# A minibinder against a methyltransferase DNA binding domain

The target was the DNA binding domain protein of a 6-O-methylguanine DNA methyltransferase from the Terrabacteria group: MDALMTFDESVYAAVRLIPRGRVATYGQIALLCGNPRASRAVGWALRRNPSPGAEIPCHRVVNREGRLAPAFAFGGPGAQRDLLEAEGVPFFADGRVDLKRCAWYGPKEGGSV

The starting design was a 71-residue minibinder: QKEKYEYRYEVLLRIRMKDGSIIWGKDPKSFSEVPDEETVEAIVKRFRELLGGKAKSITVIIVLVKVKIKQ

Predicted starting complex, target first:
Amino acid sequence: MDALMTFDESVYAAVRLIPRGRVATYGQIALLCGNPRASRAVGWALRRNPSPGAEIPCHRVVNREGRLAPAFAFGGPGAQRDLLEAEGVPFFADGRVDLKRCAWYGPKEGGSV
Amino acid sequence: QKEKYEYRYEVLLRIRMKDGSIIWGKDPKSFSEVPDEETVEAIVKRFRELLGGKAKSITVIIVLVKVKIKQ
């Protein structure tokens, strides 16, 4: 049965669930995918995303301190920040996302409605 | 005119196995409306059978996706 996902596919599925205006850490995505210590592997899965321009909101994933990915990861300086600010994500003056106000920790049990 | 869109529902499953591991699955069908309870139960039953009774719990996640329509 081809219904079960690989780790990379589970990362893409979990990241797709992050609502507009919210962010998740690499560690939170790793936890959702069954391996809370695999935050680096989450980062590599997102870099391997096979659907450029697909609707995987990789820009909504930040590190545990709320820092953004290097500029080259999203096609230029400030690109990730621009996407997040357009979605209403709050930032501290030092460029970190204010995780207390916008961190997403996973879907609610019993459905996504 | 321009491109038209429809919204479709897909059913994702996050599965906690009895051994503690987590796996994810997706029902291959998409739906024009939120699938009813009987449909969801049938999907869950198929996944439990697929996993040979080794699933401890299954979380159902119904997602709405926007799909381009040719007209």

The binder's second strand paired with the target's N-terminal loop through backbone hydrogen bonds to A3 and M5. From that strand, binder W24 reached a helical surface around target A13 and L32. The binder's helix rested against target A3 and L4, and its third strand met target L17, P107 and E109.

All structures and outcomes here are computed predictions, untested by experiment. Each mutant carried two substitutions in the binder and was compared with the template, the best design up to that point.

## The second strand and its surroundings

The first mutant, R to Y at position 14 with L to K at position 50, was predicted to bind more weakly. On the first strand, tyrosine still lay against target L32 but lost arginine's hydrogen bond to that backbone. In the helix, lysine only grazed target L4, where leucine had made a nonpolar contact. Either loss could have mattered.

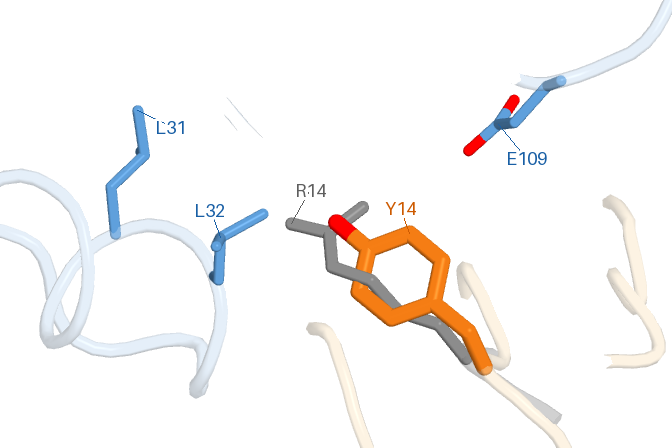
R to Y at position 14 near target L31, L32 and E109, with the old side chain gray, the new one orange and target residues blue. In every panel, a dashed line is a polar contact in that particular model; only those that persist from model to model count as bonds in the text.

The outcome of L to F at position 12 with T to V at position 59 was a modelled loss of binding. The larger phenylalanine reached from the first strand to target M5 and A13, while valine loosened the third strand's contact with target E109. Binder E10 also gained a salt bridge to target R16, so added contacts were no guarantee of improvement.

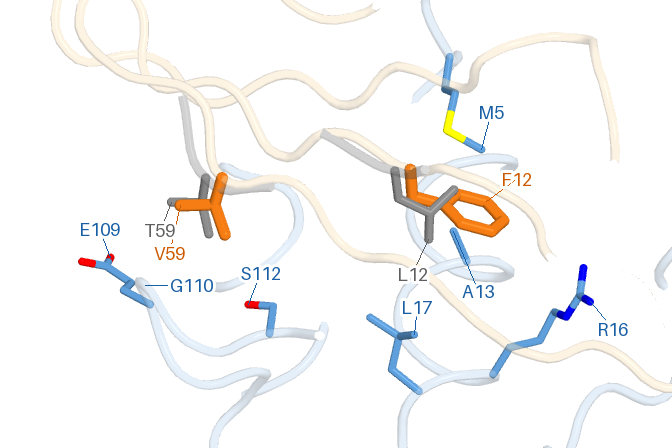
L to F at position 12 and T to V at position 59, with target M5, A13 and E109.

With W to H at position 24 and F to I at position 47, the template remained by far the better predicted binder. The mutant could not be placed reliably on the target. Tryptophan had spanned target M5, S10, A13, A14, L17 and L32, and phenylalanine had covered target A3 and L4. The smaller replacements probably left these surfaces poorly filled.

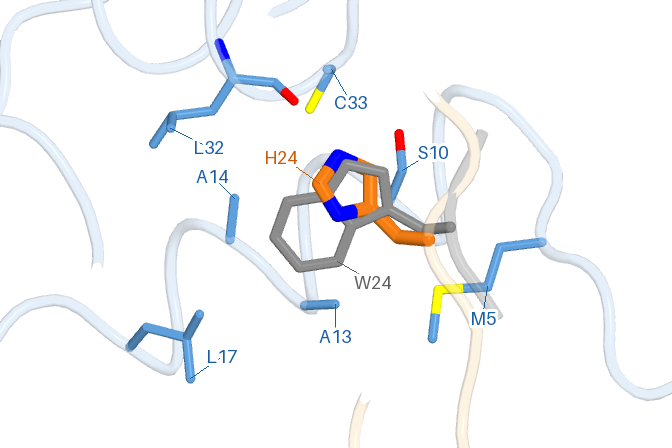
W to H at position 24, overlaid on the template's pose among target M5, A13 and L32.

All told, the mutant with K to L at position 26 and I to N at position 62 was expected to bind about as well as the template. Leucine kept the hydrogen bond to target A3, which used only backbone atoms. Asparagine gave up just a faint contact between the third strand and target S112.

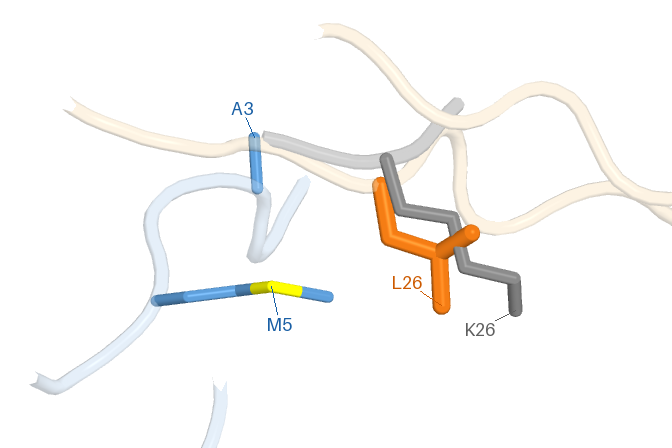
K to L at position 26 beside target A3 and M5.

K to M at position 26 with L to F at position 51 brought a large loss of predicted binding. No dependable binding arrangement emerged. Binder L51, in the helix, had only brushed target L4, and a bulky ring may have crowded that spot, though methionine's part could not be separated.

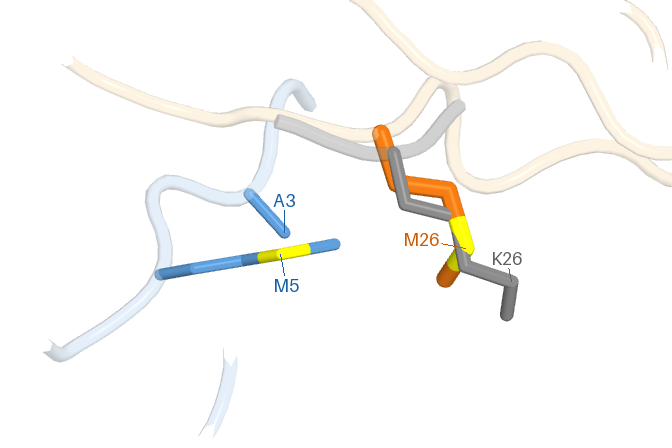
K to M at position 26 beside target A3 and M5.

Against K to Y at position 26 with I to V at position 61, the template was computed to bind far better. The mutant's placement was uncertain. Binder I61 had bridged target L17 and P107 from the third strand, and valine, one carbon smaller, may have fallen short.

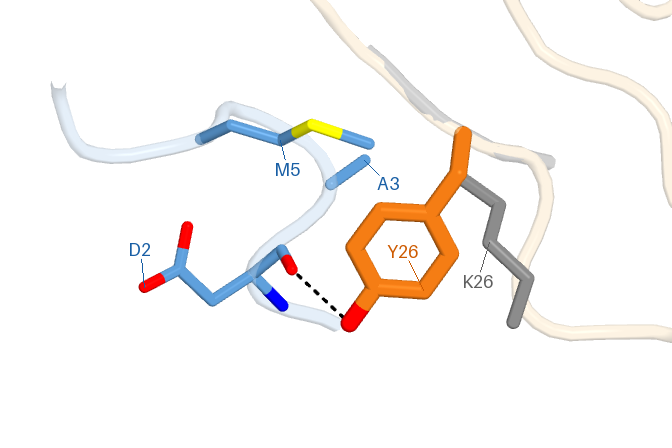
K to Y at position 26 near target D2, A3 and M5.

The mutant with I to F at position 22 and V to N at position 63 was predicted to bind more weakly. On the second strand, isoleucine had fitted against target C33 and G34, which the flat ring scarcely met. Asparagine gained contact with target L17, but a polar amide was probably a poor partner for leucine.

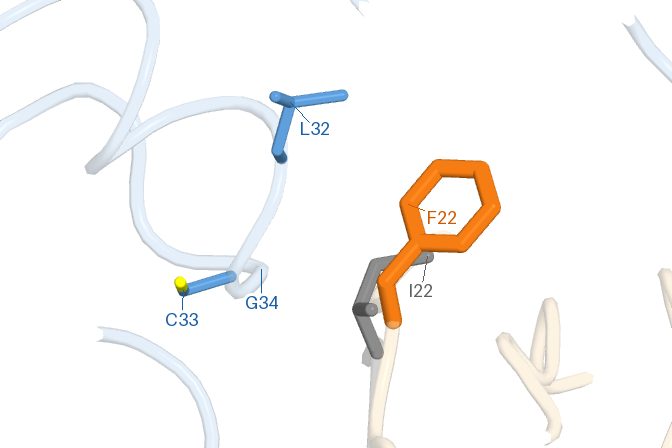
I to F at position 22 near target L32, C33 and G34.

The outcome of F to R at position 47 with I to V at position 61 was a steep fall in modelled binding. The complex had no reliable structure. Arginine brought charge to a position that had faced the nonpolar target A3 and L4. Valine at 61 had now accompanied two large losses, which cast suspicion on it without isolating it.

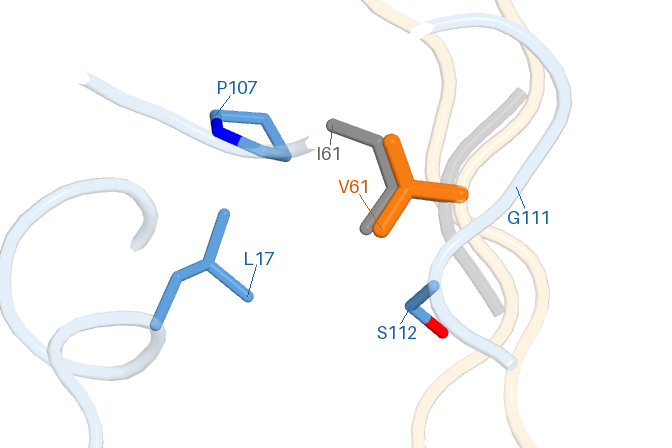
I to V at position 61, overlaid on the template's pose near target L17 and P107.

L to F at position 12 with K to Y at position 26 left the template the better predicted binder. Phenylalanine again met target M5 and A13, tyrosine added packing and a hydrogen bond to the backbone of target D2, and binder R16 formed a salt bridge with target E109. These gains did not explain the loss, but showed that tyrosine at 26 could be accommodated.

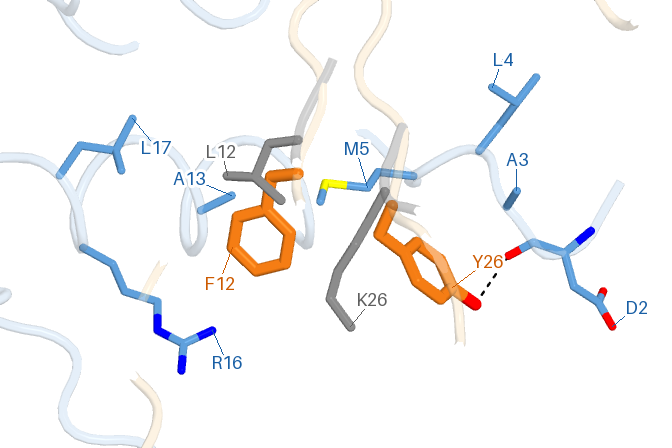
K to Y at position 26 and L to F at position 12, with target D2, A3, M5 and A13.

All told, the mutant with G to Y at position 25 and K to E at position 26 was expected to bind far more weakly. Its position on the target was unresolved. A large ring in place of glycine may have disturbed the strand pairing, or glutamate may have been repelled by target D2.

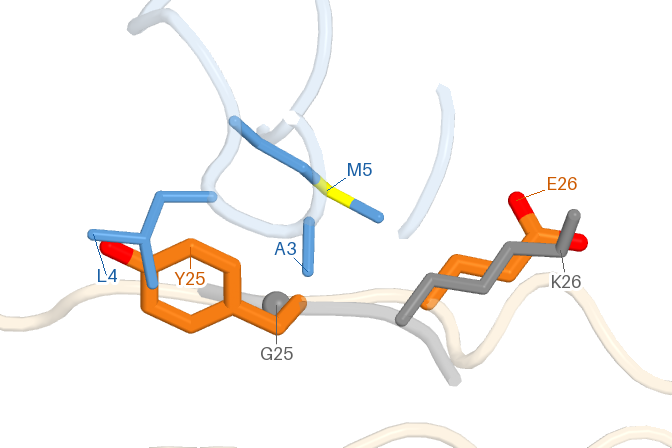
G to Y at position 25 and K to E at position 26, overlaid on the template's pose beside target A3, L4 and M5.

## The third strand and the target's C-terminal loop

The outcome of S to L at position 57 with V to K at position 67 was a predicted gain in binding, and this mutant became the template. Serine had made no lasting contact, whereas the longer leucine lay against target E109 and G110. Binder R16 also formed its salt bridge to target E109. Position 67 had no stable target contact before or after, so leucine was the likelier contributor, although neither substitution was tried alone.

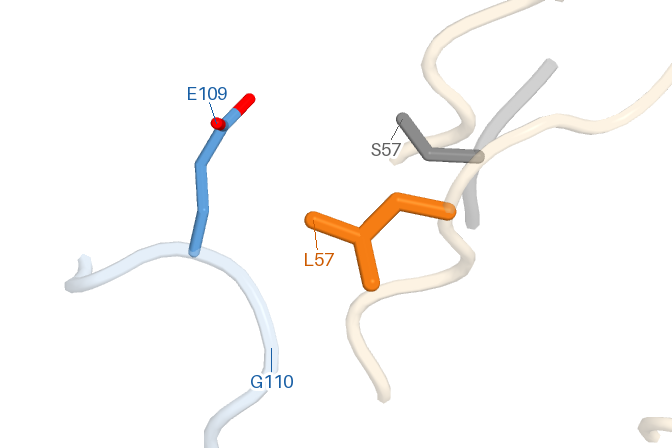
S to L at position 57 beside target E109 and G110.

With R to K at position 16 and W to F at position 24, the new template remained much the better modelled binder. Lysine, despite its charge, lost the first strand's salt bridge to target E109. Phenylalanine kept the backbone pairing with target M5 and touched target C33, but no longer reached target A14, L17 or L32. Lacking tryptophan's ring NH, it also lost the hydrogen bond to the target L32 backbone.

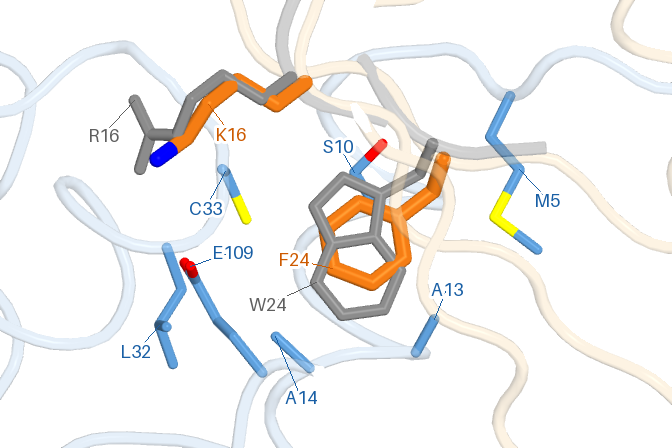
W to F at position 24 and R to K at position 16, with target M5, A13, L32 and E109.

## The binder's helix and sheet

The mutant with E to K at position 38 and V to L at position 40 was predicted to bind much like the template and was set aside. Neither helix position engaged the target steadily before or after, which probably explained why even a charge reversal mattered little.

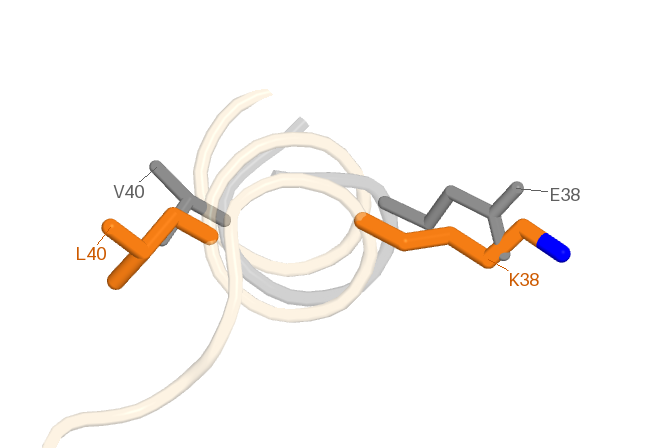
E to K at position 38 and V to L at position 40, with no target residue close enough to draw.

G to I at position 25 with V to I at position 63 brought a computed gain in binding, and both were carried forward. Binder I25 rested on target M1 and A3, where glycine had offered no side chain, and binder I63 met target R16 where valine had skimmed target L17. Neighbors shifted too: binder L12 and K26 gained target M5, binder W24 exchanged target L17 for C33, and binder F47 lost target L4. Better nonpolar filling at either position was a plausible cause.

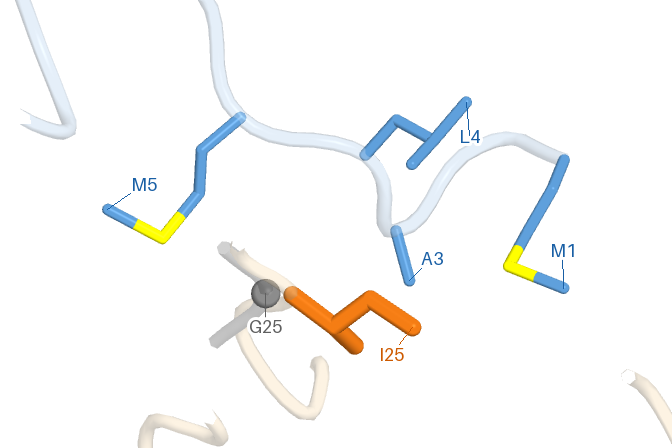
G to I at position 25 beside target M1, A3, L4 and M5.

With F to Y at position 47 and K to F at position 66, the template was roughly matched in predicted binding and was retained. Tyrosine covered target M1 and A3 as phenylalanine had, suggesting that either ring served. On the third strand, position 66 lost its contact with target E55 at no evident net cost.

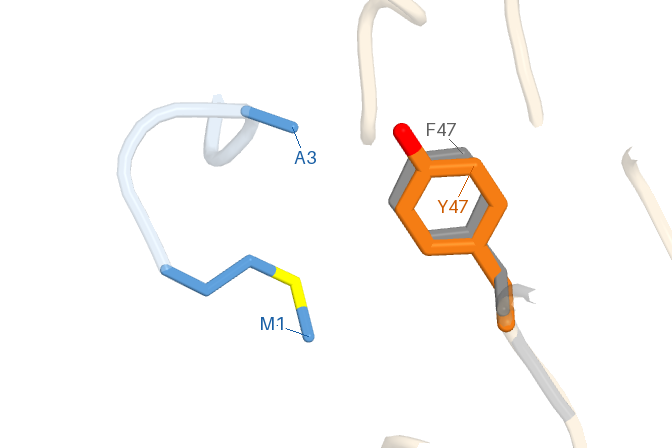
F to Y at position 47 beside target M1 and A3.

All told, the mutant with W to V at position 24 and K to R at position 66 was expected to bind far more weakly. No trustworthy complex emerged. Arginine preserved the charge that had faced target E55, whereas valine removed both the broad ring and its hydrogen bond donor, making it the likelier cause.

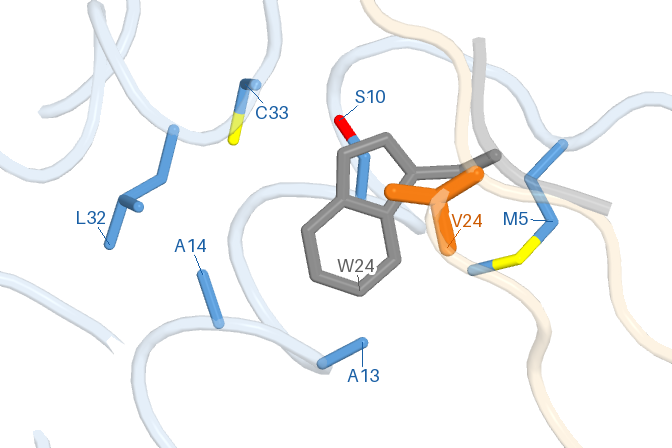
W to V at position 24, overlaid on the template's pose among target M5, A13, L32 and C33.

## The whole interface

The best design carried G to I at position 25, S to L at position 57, V to I at position 63 and V to K at position 67, and was predicted to bind far better than the start: QKEKYEYRYEVLLRIRMKDGSIIWIKDPKSFSEVPDEETVEAIVKRFRELLGGKAKLITVIIILVKKKIKQ

In its confidently modelled interface, binder V60 and I62 also formed backbone hydrogen bonds with the target's C-terminal loop, so the sheet held both ends of the target chain.

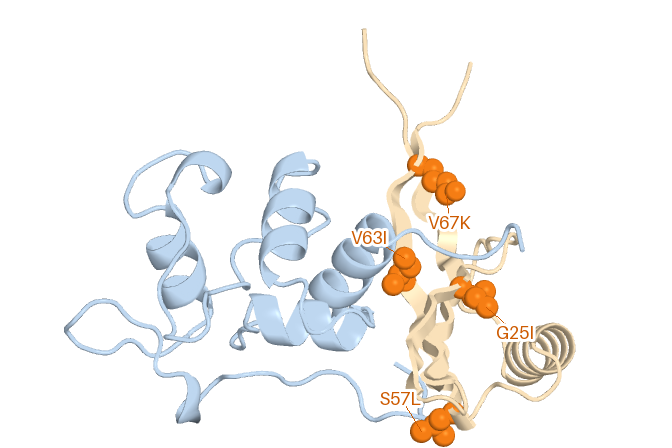
The final complex, with the target pale blue, the binder pale orange and side chains that differ from the start as orange spheres.

Because substitutions came in pairs, preferences at single positions remained inferences. The predictions favored tryptophan at binder position 24, covering the target's helical surface from a strand paired with target A3 and M5. Around it they favored branched nonpolar side chains at binder positions 12, 22, 25, 50, 57, 61 and 63, an aromatic ring at 47, and arginines at 14 and 16 for the target's L32 backbone and E109. They argued against smaller residues at 24 or 61, rings at 12, 22, 25 or 51, and charge at 47 or 50, beside the nonpolar residues of the target's N-terminal loop.